# Mutating a minibinder against UreE

The target is the bacterial urease accessory protein UreE.

Target sequence: MLEIHEVADTTSEAPNNAPVTGRLTLPYELRQKSRLRAQLDDGAEIGLFLPRGTVLRHGDCLRTDSGGLIEVCAAAECVSTVHSDTPLQLLRAAYHLGNRHVPLQIDTHSLRYRHDHVLDDMVRQLGLSVQVEQAPFEPEAGAYGGGHQHAHREDTHGGHTHGEHTHAGHSHD

Starting binder sequence: EVIEAEDVWFRLAEGNNEARILVDGEWVTKKIVSIYYDEKKRLVFKFEDGSRLVLDKNKFYLVR

Co-folded model of the target and the binder:
């Protein structure tokens, strides 16, 4: 099992000519875990042991001991996508979704969020069409360093602290 | 029936969506047909056989 302890810093690595030797595909929620077992796209087994609070984004690279890089890709997941060529409609929808603390992907002509029939109905009431689909999800980062750092809901317990790392209990991490 | 998974491995490549799940000391491999969030905002992996893997408070549970 290949162990991964850091995200490559591609912005300050001037001689960053290391080859991409693998690809890791995960949905957004798993890209927020500091400890995770996964298989690369070719089936190679890896363990993530990243600093707490790390969020992997599509296009990030993970550094391996061998010097190769693993490219992170966003897996398809069930999302609601809203497309409009009317900027004001998208701005209004983004305002109301943000007011509900919804993780939101924002692009020039579209919004994307985790599919939820209540949210979909609200967006439709604003005059927008909602497409439910399996697609990559890359929501905006929070303005203060990670927009769902503790999921504002009590029922998550700040449990993103990994109160239990059961994978470590069964494997020699 | 709900069983806490002892370990989970994901392979979510194009054309290959699988989870390898360690339950009751045995590894099972299941094909993923959908990844979504339930009404409690838990990440769910729905399997071809109708069972589900649910991420709840940093633990995985196989629901079958």

All structures and binding effects here are model predictions, so experiments might show something different.

## 1. Leucine 12 to valine

Mutating leucine 12 to valine is predicted to hurt binding. In the starting binder, this loop residue rests against the target's Thr25, Leu26 and Pro27, whereas the valine design cannot be placed on the target reliably. Valine is shorter and branches closer to the backbone, so it may not reach that surface. The starting binder remains the current lead.

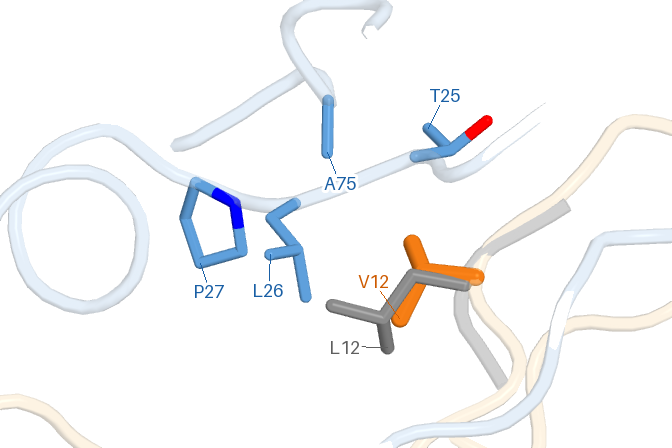
Leucine 12 (gray) to valine (orange), with target residues Thr25, Leu26, Pro27 and Ala75 in blue. Here and below, any dashes link polar atoms that lie close in one sampled model; the text follows the consensus of the predictions, so the two can differ.

## 2. Arginine 11 to methionine

With arginine 11 mutated to methionine, the modelled complex weakens. Arg11, on binder strand 2, touches the target's Gln39 and Gly43 and hydrogen-bonds to its Asp41 backbone. Methionine keeps the packing but cannot donate that bond, a loss that probably outweighs a new contact between binder Trp9 and target Ile46. The mutation is dropped.

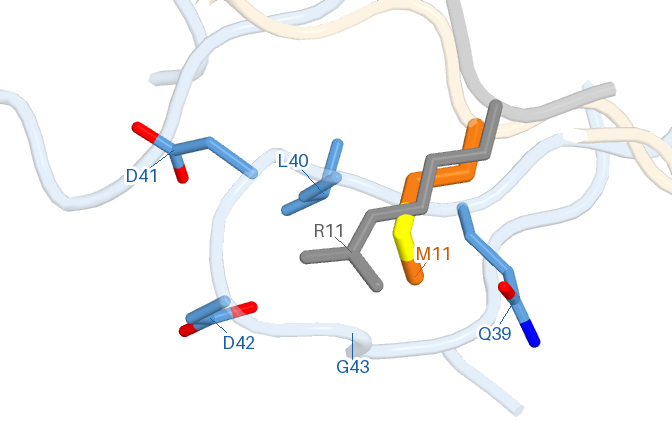
Arginine 11 to methionine, beside target residues Gln39 through Gly43.

## 3. Arginine 11 to asparagine and asparagine 17 to alanine

The design combining arginine 11 to asparagine with asparagine 17 to alanine is expected to bind more strongly than the current lead. Asn11 still touches target Gln39, and its short amide hydrogen-bonds to the backbone of target Leu40. Binder loop position 17 makes no lasting contact before or after, while binder Phe45 loses its contacts with target Pro27 and Leu30.

A compact polar residue may suit the target backbone near position 11, but neither mutation is tested alone. Both are carried forward.

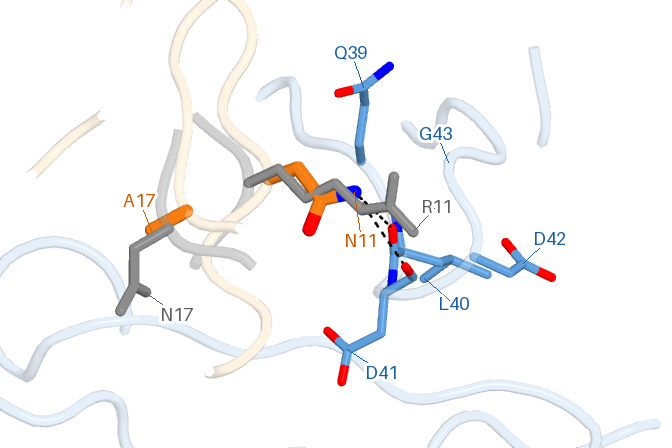
Arginine 11 to asparagine and asparagine 17 to alanine, with target residues Gln39 through Gly43.

## 4. Tyrosine 37 to tryptophan

Here tyrosine 37 to tryptophan keeps predicted binding steady. On binder strand 5, Tyr37 lies against the target's Glu29 and Arg114, hydrogen-bonding to Arg114 and to the Glu29 backbone. Tryptophan retains the packing without either bond, so either the ring contact matters most or the larger ring compensates. The current lead keeps tyrosine.

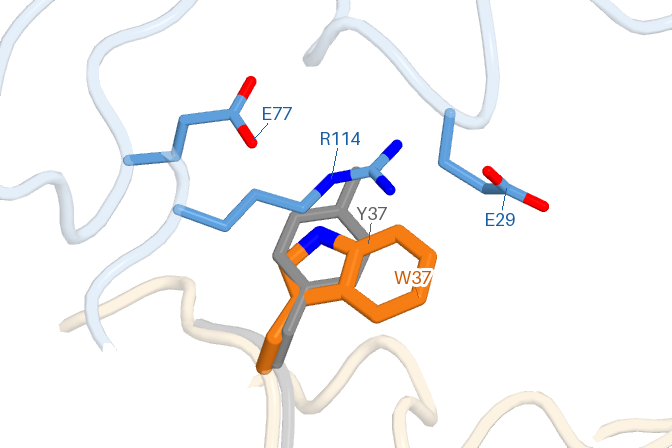
Tyrosine 37 to tryptophan, among target residues Glu29, Glu77 and Arg114.

## 5. Leucine 12 to valine and lysine 57 to glutamate

Pairing leucine 12 to valine with lysine 57 to glutamate is predicted to hurt binding severely. Val12 only grazes target Thr25, Leu26 and Pro27, where leucine sits snugly, and binder Tyr37 loses its bond to the target's Glu29 backbone. Binder loop position 57 has no persistent contact with either charge. Design 1 makes valine the likelier cause, although the charge reversal may contribute. Neither mutation is kept.

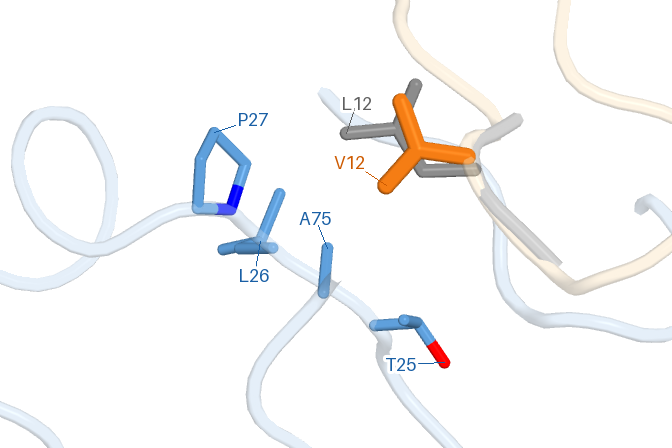
Leucine 12 to valine, facing target residues Thr25, Leu26, Pro27 and Ala75.

## 6. Lysine 59 to tyrosine

After mutation of lysine 59 to tyrosine, the modelled complex holds about as well as before. Neither side chain on binder strand 8 engages the target consistently, which may be why trading a charge for a ring matters so little. The current lead is unchanged.

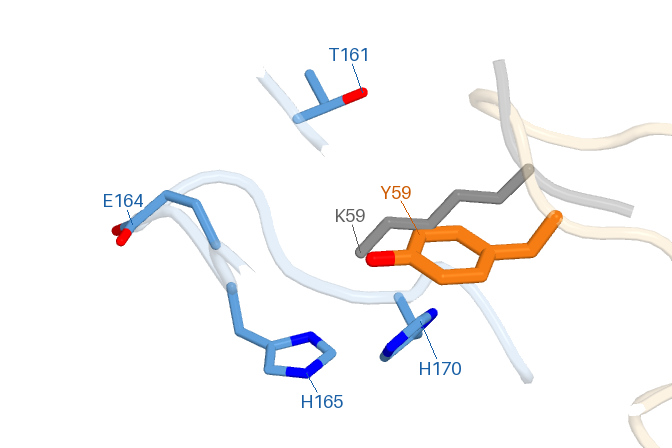
Lysine 59 to tyrosine, with target residues Thr161, Glu164, His165 and His170.

## 7. Leucine 53 to valine

The leucine 53 to valine design is expected to bind more strongly than the current lead. Neither residue, on binder strand 7, stays in contact with the target. Elsewhere, binder Tyr37 gains a hydrogen bond to target Glu29, and binder Phe10 loses touch with target Leu30. The smaller side chain may adjust the binder's own packing, but the contacts do not clearly explain the gain. This design becomes the current lead.

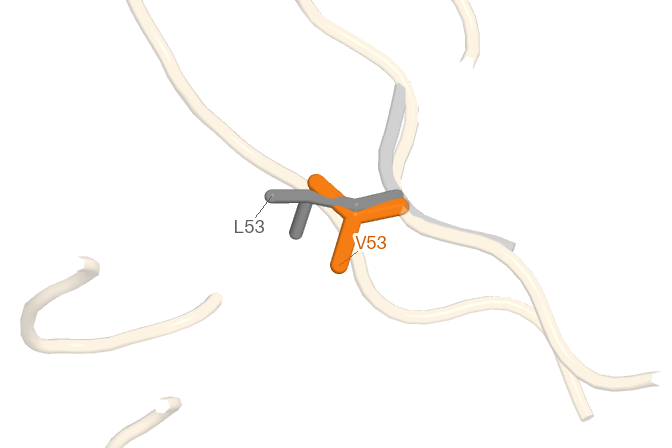
Leucine 53 to valine, with no target residue near enough to draw.

## 8. Alanine 13 to serine

Here alanine 13 to serine lowers computed binding. Both versions of this binder loop residue lie against target Asp41, so the contacts offer no direct explanation. Possibly the added hydroxyl gives up water without finding a hydrogen-bond partner in return. Alanine stays.

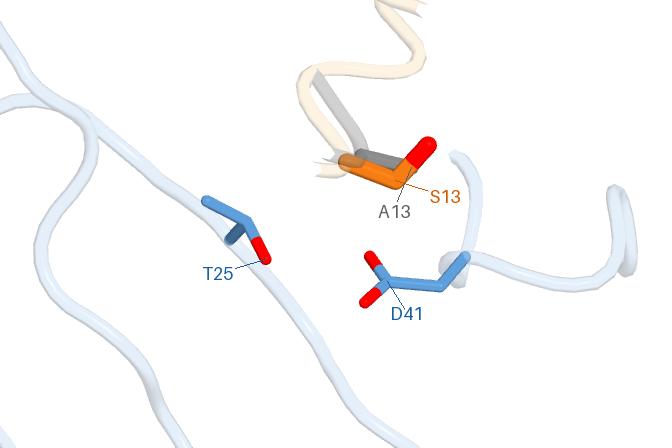
Alanine 13 to serine, near target residues Thr25 and Asp41.

## 9. Phenylalanine 10 to lysine

Mutating phenylalanine 10 to lysine is predicted to do great harm to binding. Phe10, on binder strand 2, shares a backbone hydrogen bond with target Gln39, as paired strands do. The lysine design has no dependable bound arrangement. Since lysine could make the same backbone bond, the likely problem is a flexible, charged side chain replacing a ring near nonpolar target residues. The mutation is dropped.

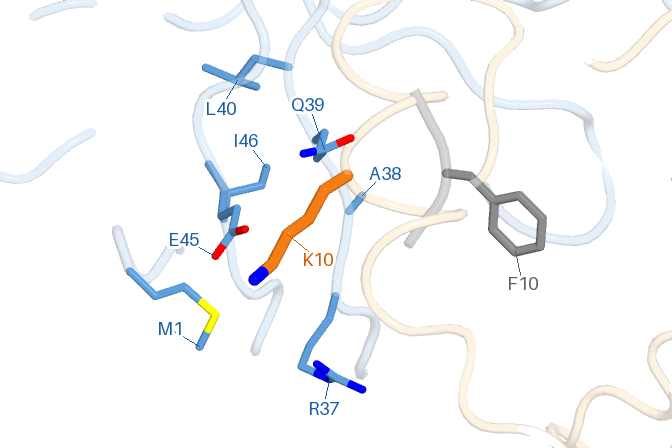
Phenylalanine 10 to lysine, overlaid on the earlier design's pose, with target residues including Arg37, Ala38 and Gln39.

## 10. Asparagine 58 to tyrosine

With asparagine 58 mutated to tyrosine, the complex keeps roughly its predicted strength. Asn58, in a binder loop, hydrogen-bonds to target Lys33. Tyrosine merely brushes the target's Lys33 and Glu154, and the binder shifts position. That hydrogen bond therefore appears dispensable, though the shift complicates the comparison. The current lead retains asparagine.

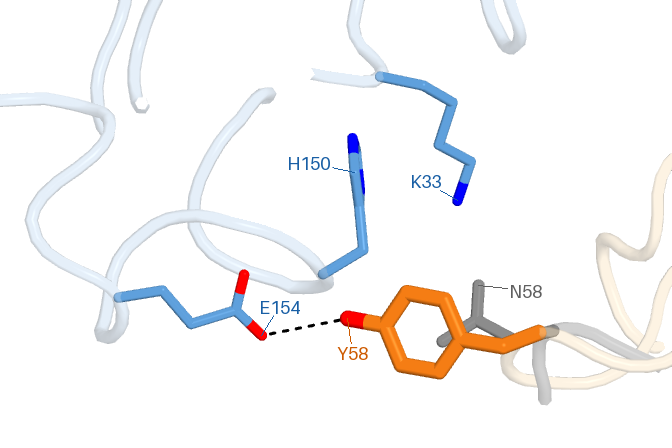
Asparagine 58 to tyrosine, with target residues Lys33, His150 and Glu154.

## 11. Isoleucine 35 to lysine

The isoleucine 35 to lysine design is expected to bind far more weakly than the current lead. Ile35, on binder strand 5, nestles against the target's Pro27 and Glu77 and pairs its backbone with that of target Cys78. With lysine, the binder's placement becomes uncertain. Although the nearby glutamate might seem to invite a positive charge, the site probably needs a branched hydrophobic residue that supports the strand and covers the proline. Isoleucine stays.

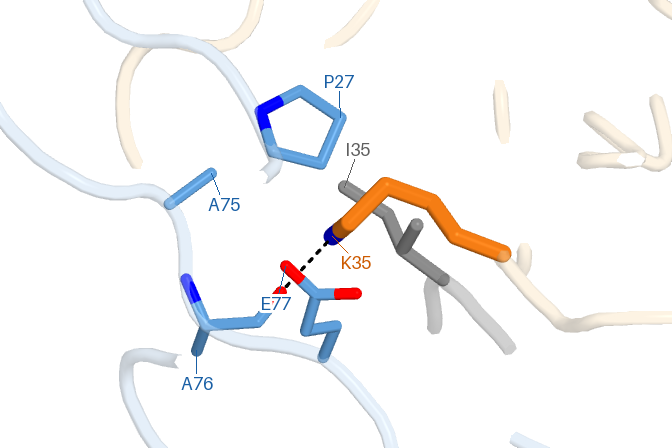
Isoleucine 35 to lysine, beside target residues Pro27, Ala75, Ala76 and Glu77.

## 12. Alanine 13 to glutamate

Here alanine 13 to glutamate sharply lowers predicted binding. Like alanine, Glu13 touches target Asp41, but this now brings two negative charges together. Binder Tyr37 also loses a hydrogen bond to target Glu29. Since even neutral serine is unfavorable, repulsion probably adds to a broader intolerance of size or polarity. The mutation is discarded.

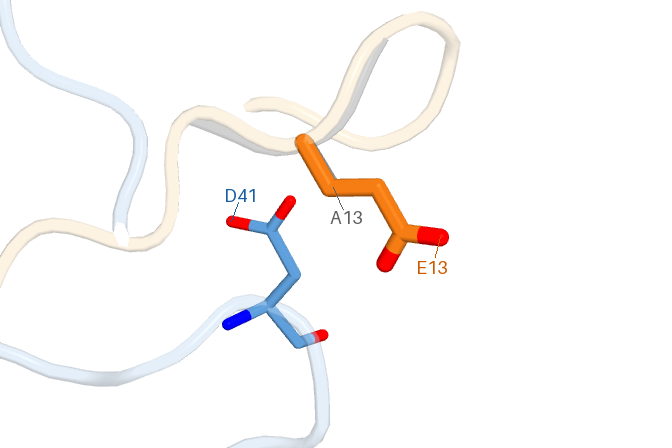
Alanine 13 to glutamate next to target Asp41, with the old binder overlaid on the new pose.

## 13. Alanine 13 to tyrosine and tyrosine 36 to isoleucine

Together, alanine 13 to tyrosine and tyrosine 36 to isoleucine are predicted to hurt binding badly. Position 13 still touches target Asp41, and position 36, on binder strand 5, still touches target Cys78. Binder Tyr37 loses its packing against target Glu29 and hydrogen bonds to target Glu29 and Arg114, while gaining one to target Glu77. Binder Trp9 and Phe10 pick up contacts with target Met1 and Leu30, respectively.

Crowding at position 13 would fit the serine and glutamate results, but the two mutations cannot be separated. Neither is kept.

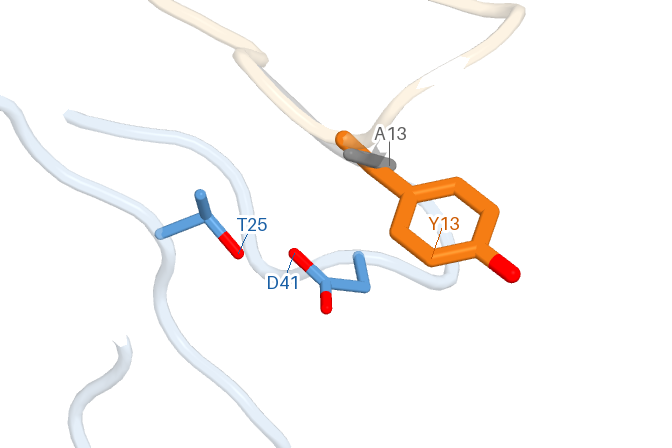
Alanine 13 to tyrosine, near target residues Thr25 and Asp41.

## 14. Arginine 20 to lysine

Following mutation of arginine 20 to lysine, the modelled complex is about as stable as before. Arg20, on binder strand 3, forms a salt bridge with target Glu45, whereas the shorter lysine just skims target Gln39. The bridge apparently adds little, as is common when water competes for the charges. The current lead keeps arginine.

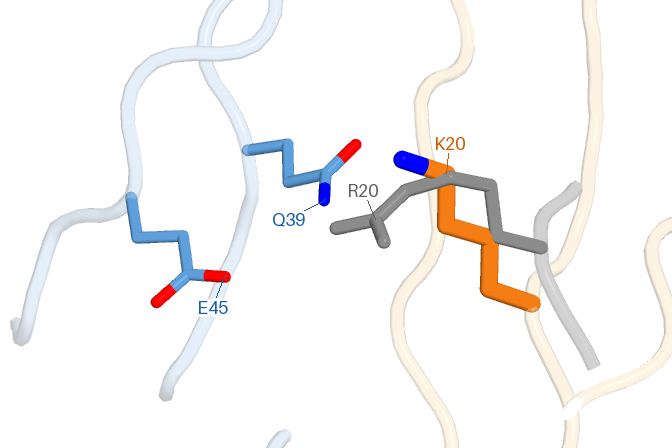
Arginine 20 to lysine, with target residues Gln39 and Glu45.

## 15. Leucine 12 to valine

The leucine 12 to valine design, now built on the current lead, is expected to bind much more weakly. Leucine contacts target Thr25 and Pro27, while valine reaches only Thr25. Binder Tyr37 also trades hydrogen bonds to target Glu29 and Arg114 for one to Glu77. Valine is thus unfavorable in three backgrounds, suggesting that this loop needs leucine's reach. Leucine stays.

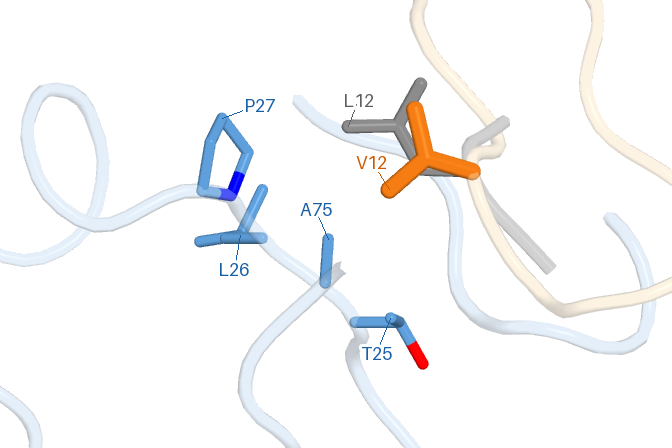
Leucine 12 to valine, alongside target residues Thr25, Leu26, Pro27 and Ala75.

## 16. Phenylalanine 10 to tyrosine

Here phenylalanine 10 to tyrosine raises predicted binding. Tyr10 preserves the backbone pairing with target Gln39, adds packing against target Leu30 and Ala38, and hydrogen-bonds to the target's Arg37 backbone. Its hydroxyl plausibly anchors the ring against the nonpolar surface.

Binder Leu12 and Leu43 gain contacts with target Leu26 and Pro27, respectively. Binder Tyr37 makes the same exchange of bonds as in design 15, so that exchange is unlikely to decide either outcome. The mutation is carried forward.

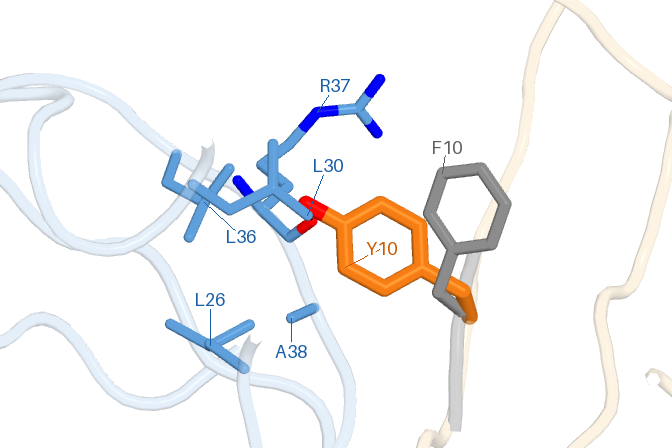
Phenylalanine 10 to tyrosine, among target residues Leu26, Leu30, Leu36, Arg37 and Ala38.

## What UreE wants from a binder

The best design overall is design 16: EVIEAEDVWYNLAEGNAEARILVDGEWVTKKIVSIYYDEKKRLVFKFEDGSRVVLDKNKFYLVR

It carries phenylalanine 10 to tyrosine, arginine 11 to asparagine, asparagine 17 to alanine and leucine 53 to valine. Its interface is modelled with confidence, and its predicted binding is far better than the starting binder's.

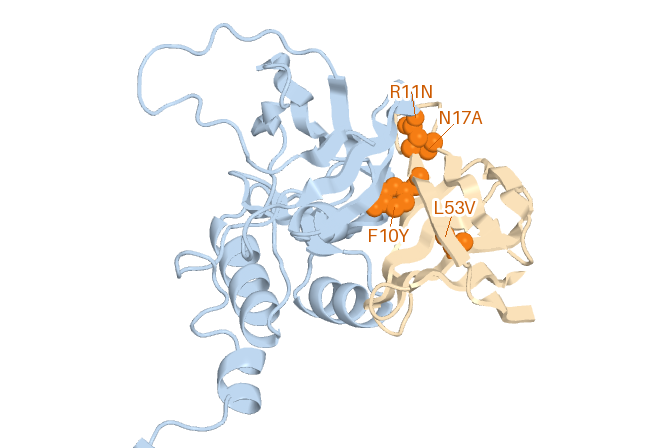
The whole final complex, with the target pale blue, the binder pale orange and side chains that differ from the start as orange spheres.

The predictions favor a binder that pairs two strands with the target's backbone, at Gln39 and Cys78. Along binder strand 2 and the following loop, they favor a hydrogen-bonding ring at position 10, leucine at 12 to reach target Pro27, and a small alanine at 13. Position 11 appears to prefer a side chain that donates hydrogen bonds to the target backbone, as the final Asn11 does at Leu40 and Asp41. On binder strand 5, they favor hydrophobic isoleucine at 35 and accept tyrosine or tryptophan at 37. Away from the interface, valine is preferred to leucine at 53.

Binder Asp7, Trp9, Ser34, Lys41 and Leu43 also contact the target, but their importance is untested, while positions 20, 58 and 59 tolerate the mutations tried. The predictions argue against lysine at binder positions 10 and 35, methionine at 11, shortening Leu12 to valine, and larger or more polar residues at 13, especially an acid beside the target's Asp41.